The target is ferrous iron transport protein A from Syntrophorhabdus aromaticivorans, one of a family of small proteins involved in bacterial iron uptake.

Target sequence: MKRVLSEEVDQGESKVLPLSAVRSGSEVTLVSIEGGRGVRLKLVGMGLGAGMRITVLNARGSGPCVVIAGNRRLALGRGMAKKILVREETGS

The starting design, a 67-residue minibinder: MSIEEAKRFWEDYPLSEEQLLRLYRIYARRQGRKVSSNLKPSDLTVEDIIESINYFKPEELREVLNQ

Computed backbone of the complex, before any changes:
């Protein structure tokens, strides 16, 4: 509930946020990657393309972000996780 | 390799589950533990993954990614 952004406008569809801000255990859908071309291609090759469903095992804190995409575990650095924009699934 | 170079490496090159398994195998051996040849990436807990990653210096992470 303590969202600084869009708290008064967040009442319809799921919101977009950096992967690094997602709560552990959440399921999200990848929206976009704000990294360079090489990073984007590498991530797509690992199953992190737009529209892919991602389960976040660990995203907050100071260590690497650990996720599951395409039934595979991946580790992402904090800087990269901040550049991966995802949509949180709200259930309804 | 400098700390800044290591940070850039992470931004440019995520770790696949095969690379995570490779890191874990080295980490576990260094801790004196036997690692089954049947170990799969899905057998690794989040804690196993984070501990194994944090164990290595940035240049060692680069070496694993070149395998």
């Amino acid at each position: 509930m303590k969202r600084v952004l869009s708290e008064e406008v967040d009442q319809g569809e799921s919101k977009v946020l950096p992967l690094s801000a997602v709560r552990s255990g959440s399921e999200v859908t990848l929206v976009s990657i704000e990294g360079g071309r090489g990073v984007r291609l590498k991530l797509v090759g690992m199953g992190l393309g737009a529209g892919m469903r991602i389960t976040v095992l660990n995203a907050r804190g100071s260590g690497p972000c650990v996720v599951i995409a395409g039934n595979r575990r991946l580790a992402l650095g904090r800087g990269m996780a901040k550049k991966i924009l995802v949509r949180e699934e709200t259930g309804s | 390799m400098s700390i800044e170079e290591a940070k850039r490496f992470w931004e440019d090159y995520p770790l696949s589950e095969e690379q995570l398994l490779r890191l874990y195998r080295i980490y576990a051996r260094r801790q004196g533990r036997k690692v089954s040849s049947n170990l799969k990436p899905s057998d690794l807990t989040v804690e196993d993954i984070i501990e194994s990653i944090n164990y290595f210096k940035p240049e060692e992470l680069r070496e694993v990614l070149n395998q």

The target site combines helical residues (Val39, Lys42, Leu43, Met46, Arg78, Met80), strand residues (Val66 and Arg73 through Leu76) and loop residues (Ser62 through Pro64, and Gly77). It is largely nonpolar, with several positive charges. Every structure and binding outcome here is a computer prediction, not a measurement. Each round tries one or two swaps in the binder against the baseline, the best design so far.

Would Lys40→Arg help or hurt the interaction with the target?

Prediction: Neither, really. This binder loop position makes no lasting contact with the target as either residue, and the swap preserves its charge. The baseline keeps lysine.

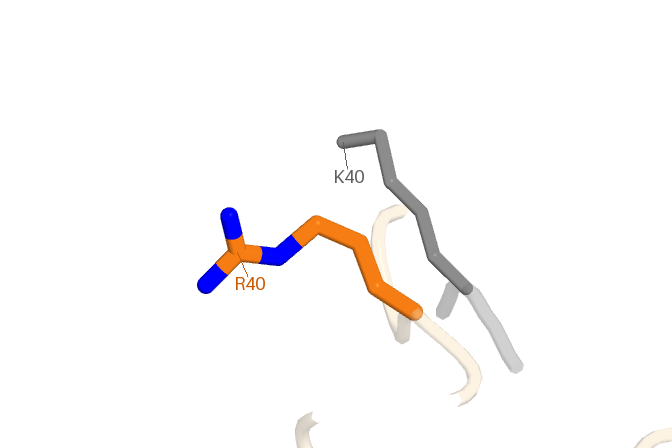
Lys40→Arg, with the old side chain gray and the new one orange; target residues, blue in other close-ups, are too distant to appear. Dashes in these pictures mark polar contacts in a single prediction; some don't hold up in repeat predictions, and the text doesn't count them.

What does Leu20→Val do to the binder's affinity?

Prediction: It lowers it. Leu20, in the binder's second helix, rests against target Leu74 and Ala75. With valine, no reliable bound arrangement emerges, perhaps because the shorter side chain cannot reach that strand as well. Leucine stays.

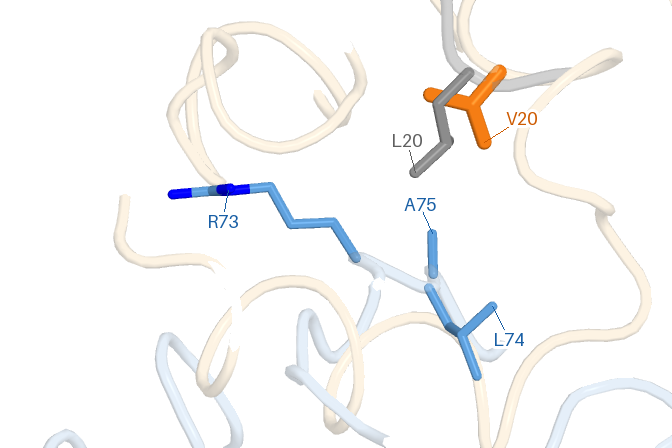
Leu20→Val, overlaid on the baseline pose, with target Arg73, Leu74 and Ala75.

Is binding lower or higher after Pro41→Gln and Ile53→Phe?

Prediction: Lower. In the baseline, binder loop residue Pro41 grazes target Arg73, while Ile53 in the third helix leans on target Pro64. The variant cannot be placed with confidence and is dropped. A looser loop or a crowding ring could be responsible, but the swaps are not tested separately.

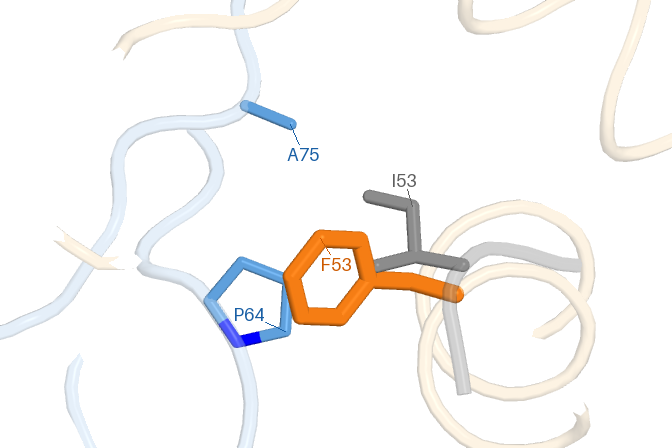
Ile53→Phe beside target Pro64 and Ala75.

Would one expect the Glu17→Val variant to bind less well than the baseline?

Prediction: No, far better binding is expected. Glu17, in the binder's second helix, forms a salt bridge with target Arg72 and hydrogen bonds to the backbone of target Arg73. Valine gives up the salt bridge and the side-chain hydrogen bond, but still lies against Arg73 and pairs with it backbone to backbone.

Elsewhere, binder Pro41 gains contact with target Val66 and binder Ile49 with target Pro64, while binder Leu20 leaves target Leu74 and binder Val46 leaves target Leu57 and Asn58. A compact nonpolar residue may let the binder settle into a fit worth more than the salt bridge. This variant becomes the baseline.

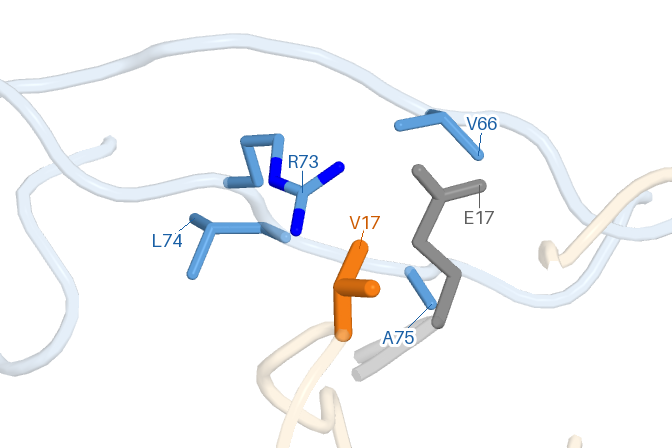
Glu17→Val, with the old binder overlaid on the new pose, near target Val66, Arg73, Leu74 and Ala75.

Gain, loss or no change from Tyr13→Lys?

Prediction: A large loss. Tyr13, in the loop after the binder's first helix, lies against target Lys42. Lysine would put one positive charge beside another, and repulsion may explain why no convincing complex forms. The swap is discarded.

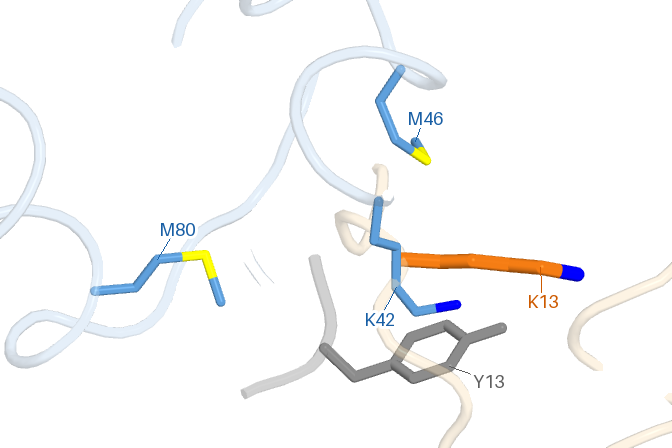
Tyr13→Lys, overlaid on the baseline pose, with target Lys42, Met46 and Met80.

Would Leu15→Met help or hurt binding?

Prediction: It makes little difference. Both residues form a backbone hydrogen bond from this binder loop to the backbone of target Ala75. That bond uses no side-chain atoms, which probably explains the tolerance. The baseline is unchanged.

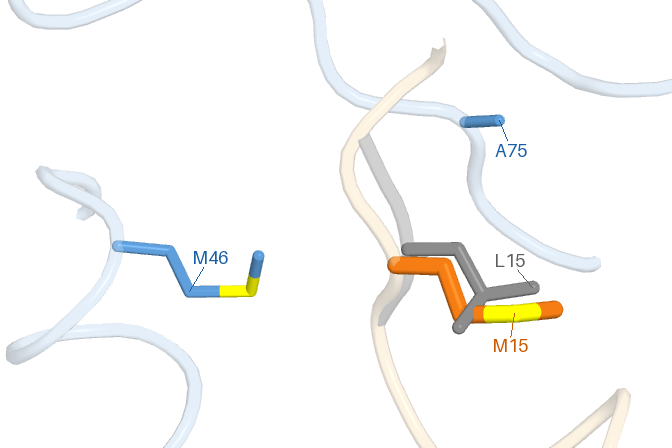
Leu15→Met near target Met46 and Ala75.

What do Ser16→Thr and Val46→Glu together do to affinity?

Prediction: They raise it. Binder loop position 16 only brushes target Met46 and Arg73 through Ala75, before and after. In the binder's third helix, Val46 scarcely reaches target Ser62, whereas Glu46 makes a backbone hydrogen bond with it, contacts target Gly63 and Arg78, and hydrogen bonds to the Arg78 backbone.

The new contacts point to glutamate, whose charge should also suit a neighboring arginine, but this round cannot assign the credit. Both swaps enter the baseline.

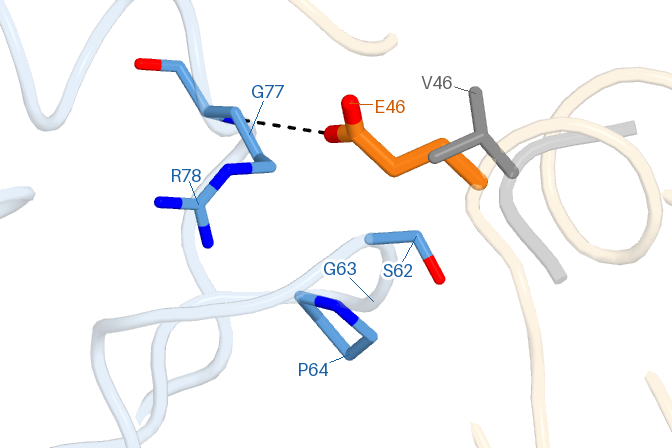
Val46→Glu among target Ser62, Gly63, Pro64, Gly77 and Arg78.

Is binding lower or higher after Glu11→Phe?

Prediction: Lower. Glu11, in the binder's first helix, has only glancing contact with target Gly79 and Met80, and phenylalanine merely skims Met80. Such faint contacts do not explain the loss. Glutamate stays.

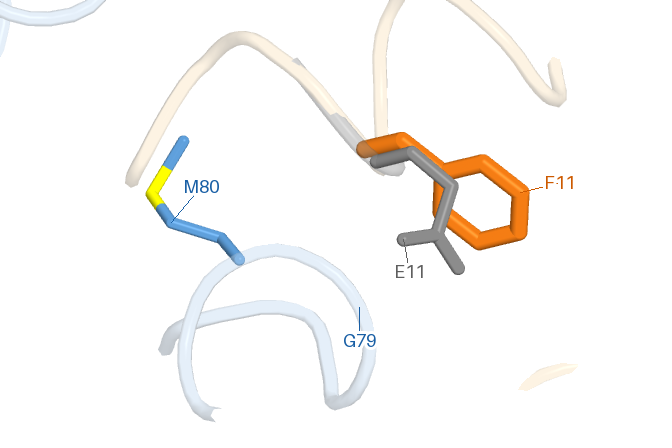
Glu11→Phe near target Gly79 and Met80.

Should one anticipate weaker binding from Trp10→Ile?

Prediction: Yes, much weaker. From the binder's first helix, Trp10 spreads across target Pro64, Ala75, Leu76 and Gly77. Isoleucine just grazes target Gly77 and Met80, and binder Glu46 loses its contact with target Gly63. Binder Asp12 and Leu20 pick up target Val39 and Ala75, respectively, but apparently cannot make up for the broad ring. Tryptophan is retained.

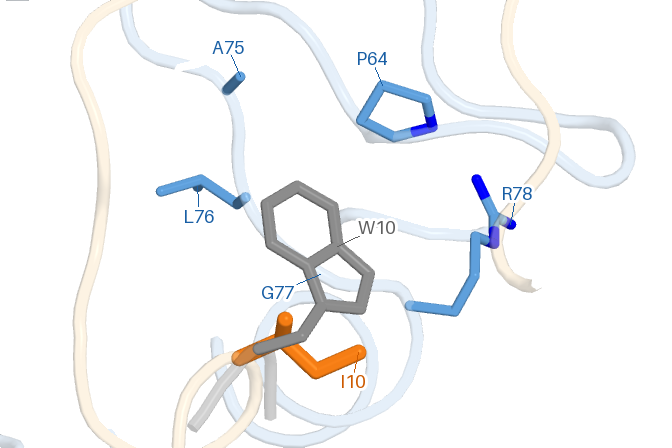
Trp10→Ile with target Pro64 and Ala75 through Arg78.

Gain, loss or no change from Tyr13→Thr?

Prediction: A gain. Where tyrosine presses on target Lys42, threonine only lightly touches it and target Met80. Meanwhile, binder Asp12 gains contact with target Val39, and binder Leu20 with target Ala75. A small, neutral residue may let its neighbors approach without the repulsion suspected for lysine. Thr13 joins the baseline.

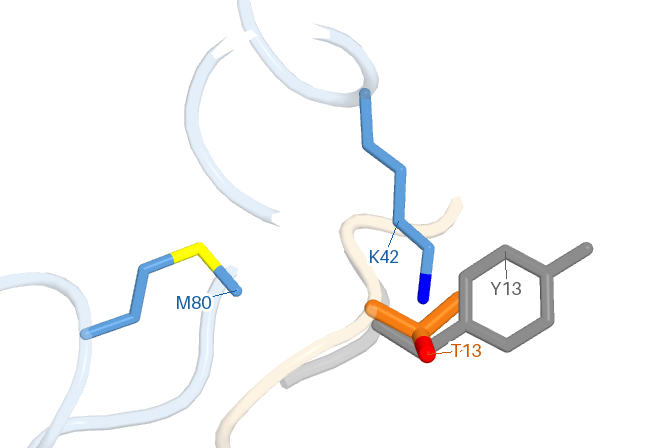
Tyr13→Thr beside target Lys42 and Met80.

Would Leu15→Ile help or hurt the interaction?

Prediction: Neither. Isoleucine, like methionine, preserves the backbone hydrogen bond to target Ala75. Nonpolar side chains of about this size seem interchangeable here, and the baseline keeps leucine.

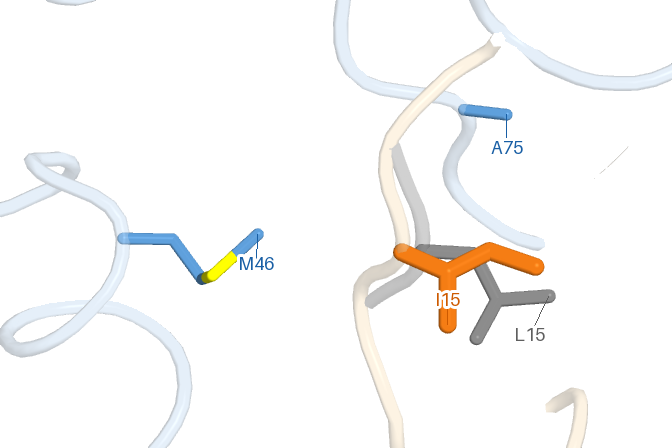
Leu15→Ile near target Met46 and Ala75.

What happens to affinity with Leu15→Tyr and Glu18→Asp?

Prediction: It falls sharply. Binder Tyr15 keeps the backbone bond to target Ala75, while shortening Glu18 in the binder's second helix removes a faint contact with target Arg73. Binder Val17 gains target Leu74, but binder Trp10 and Leu20 both lose their packing against Ala75. The bulky tyrosine may disturb the fit, or aspartate may weaken the helix. Neither is kept.

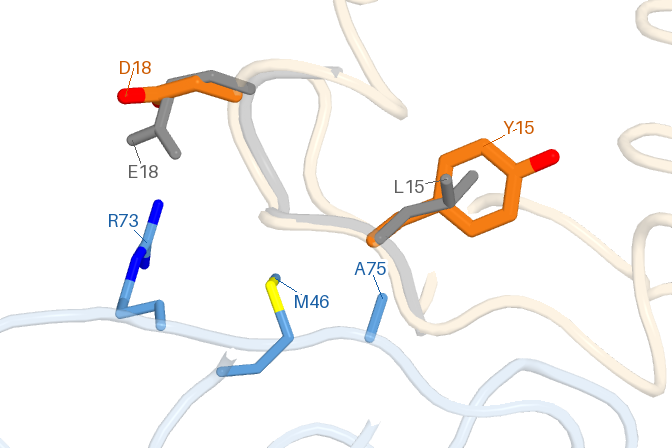
Leu15→Tyr and Glu18→Asp with target Met46, Arg73 and Ala75.

Does Ile49→Tyr leave binding lower or higher?

Prediction: Much lower. Ile49, in the binder's third helix, sits against target Pro64, and the tyrosine variant finds no dependable placement. There may be too little room for a long ring with a polar tip. Isoleucine stays.

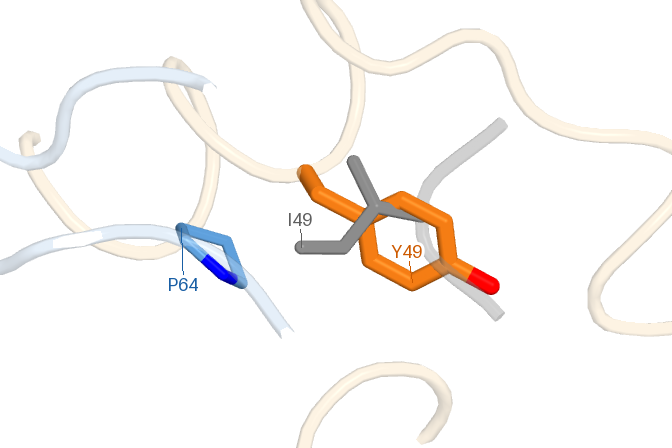
Ile49→Tyr beside target Pro64.

Would one expect a variant with Pro14→Ala and Leu20→Met to bind less well than the baseline?

Prediction: Yes, weaker binding is expected. Binder loop residue Pro14 nestles among target Lys42, Leu43, Met46 and Met80, whereas alanine makes only light contacts in that area. Binder Met20 keeps leucine's contact with target Ala75 and adds target Pro64. Losing proline's packing is a plausible cause, though the paired swaps leave that open. Both are dropped.

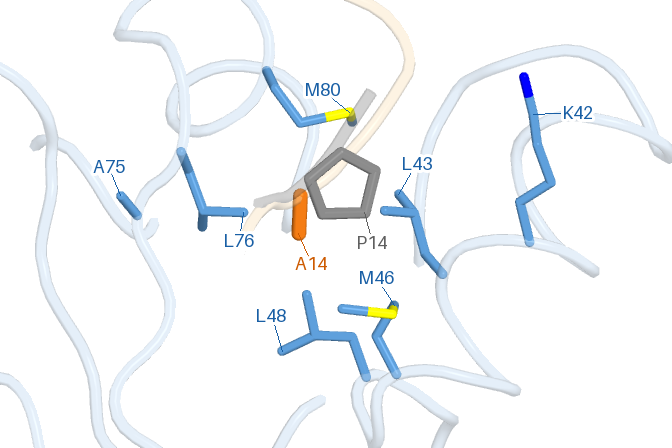
Pro14→Ala amid target residues including Lys42, Leu43, Met46 and Met80.

Gain, loss or no change from Thr16→Trp?

Prediction: No meaningful change. Tryptophan replaces threonine's light touches with packing against target Met46, Arg72 and Leu74, but binder Leu20 loses target Ala75. These effects may cancel, so more contact need not mean a better design. Threonine remains.

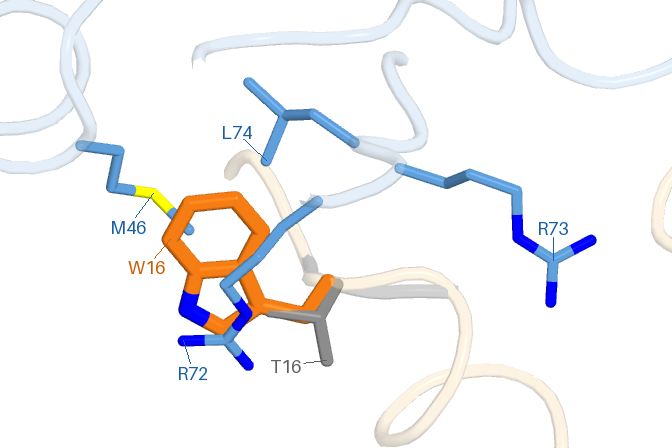
Thr16→Trp with target Met46, Arg72, Arg73 and Leu74.

Would Pro14→Val with Val17→Leu help or hurt?

Prediction: The pair hurts badly. Binder Val14 keeps target Leu43 and Met46 but trades Lys42 and Met80 for target Leu48, Leu74 and Leu76. Binder Leu17 retains the packing and backbone bond with target Arg73, and binder Leu20 gains target Pro64. The contacts offer no clear explanation, although proline's rigidity or the compactness of Val17 may matter. The baseline stands.

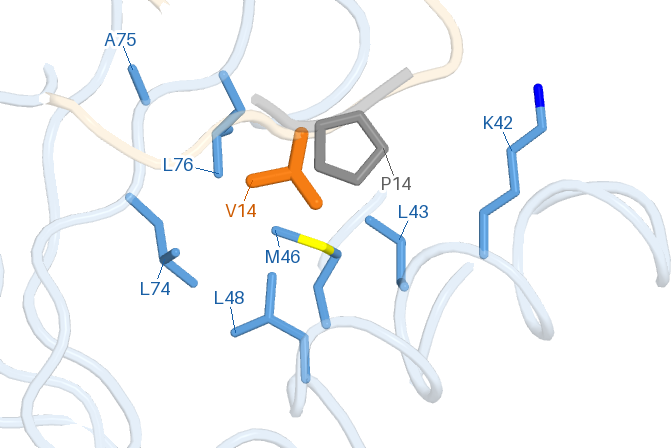
Pro14→Val amid target residues including Leu43, Met46, Leu48, Leu74 and Leu76.

What does Val17→Glu do to affinity?

Prediction: It lowers it greatly. Valine lies against target Arg73 and pairs with its backbone, and restoring the original glutamate leaves no trustworthy bound structure. This agrees with the earlier round at this position and suggests that a charged side chain fits poorly, despite the nearby arginines. Valine stays.

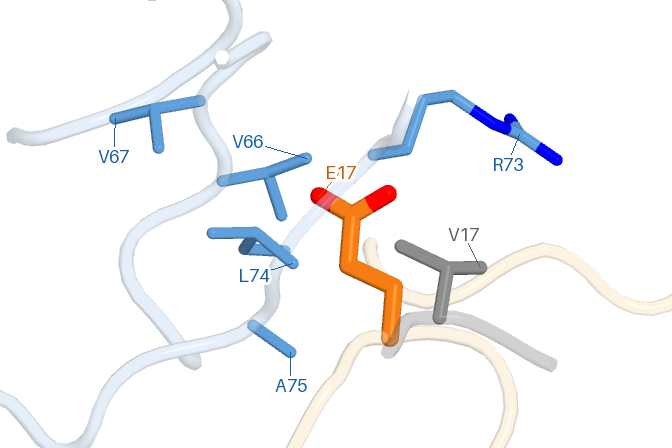
Val17→Glu, overlaid on the baseline pose, with target Val66, Val67 and Arg73 through Ala75.

Is binding lower or higher after Pro14→Asp?

Prediction: Far lower. Proline's neighbors include the nonpolar target residues Leu43, Met46 and Met80, and with aspartate the binder's placement becomes uncertain. Burying a charge there probably costs more than target Lys42 could repay, and the loop may also lose rigidity. Proline is retained.

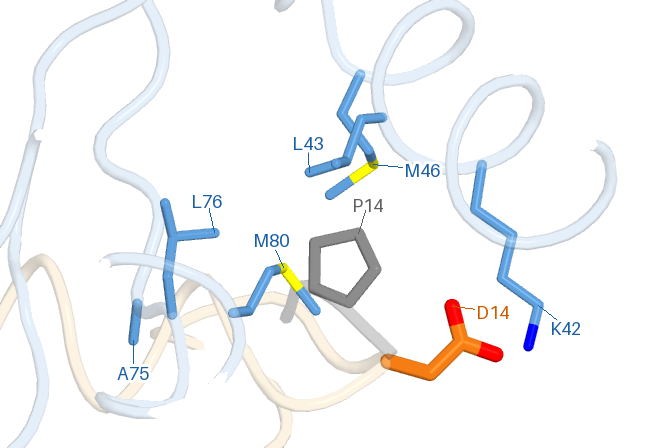
Pro14→Asp, overlaid on the baseline pose, with target residues including Lys42, Leu43, Met46 and Met80.

Should one anticipate weaker binding from Thr45→Arg and Ile49→Pro?

Prediction: Yes, far weaker. Binder loop residue Thr45 skims target Gly63, and binder Ile49 rests on target Pro64. The variant yields no credible complex and is set aside. Proline could disrupt the third helix, and arginine adds positive charge toward an already positive site, so either may contribute.

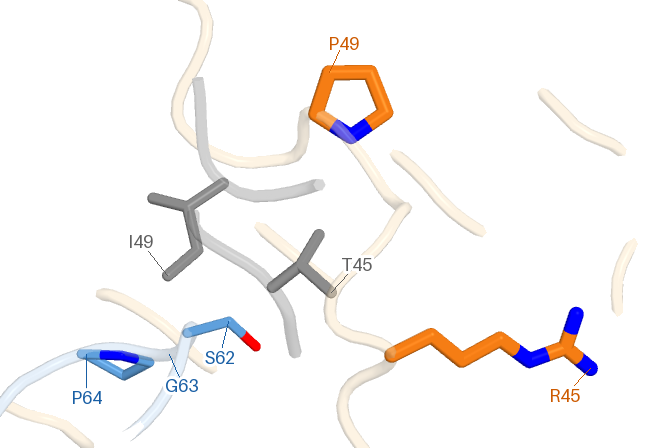
Thr45→Arg and Ile49→Pro, overlaid on the baseline pose, with target Ser62, Gly63 and Pro64.

The best design overall carries Tyr13→Thr, Ser16→Thr, Glu17→Val and Val46→Glu. It is predicted to bind far better than the starting design, and its interface is modelled with confidence.

Final sequence: MSIEEAKRFWEDTPLTVEQLLRLYRIYARRQGRKVSSNLKPSDLTEEDIIESINYFKPEELREVLNQ

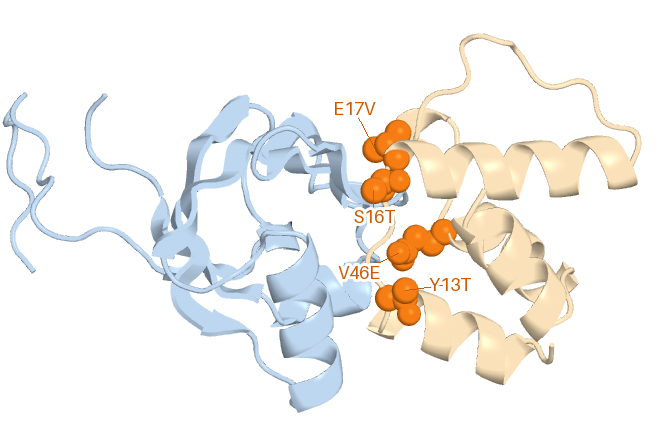
The final complex, with the target pale blue, the binder pale orange and the side chains that differ from the start as orange spheres.

For this target, the predictions favor a binder whose residues 15 and 17 pair backbone to backbone with target Ala75 and Arg73, surrounded by closely fitting nonpolar side chains. The broad ring of binder Trp10 covers target Pro64 and Ala75 through Gly77, while rigid binder Pro14 fills the patch around target Leu43, Met46 and Met80. Binder Leu20, Pro41 and Ile49 meet target Ala75, Val66 and Pro64, respectively.

They also favor compact, nonpolar valine at binder position 17 and small, neutral threonine at 13, next to the contacts that binder Asp12 makes with target Val39 and Lys42. Glutamate at binder position 46 appears to suit target Arg78, though it is tested only alongside Thr16. Binder position 15 accepts leucine, methionine or isoleucine, and 16 has room for tryptophan.

The binder changes to avoid, by these predictions, are lysine at 13, acidic residues at 14 or 17, smaller replacements such as isoleucine at 10 or valine at 20, and aromatic ones such as phenylalanine at 11 or tyrosine at 49.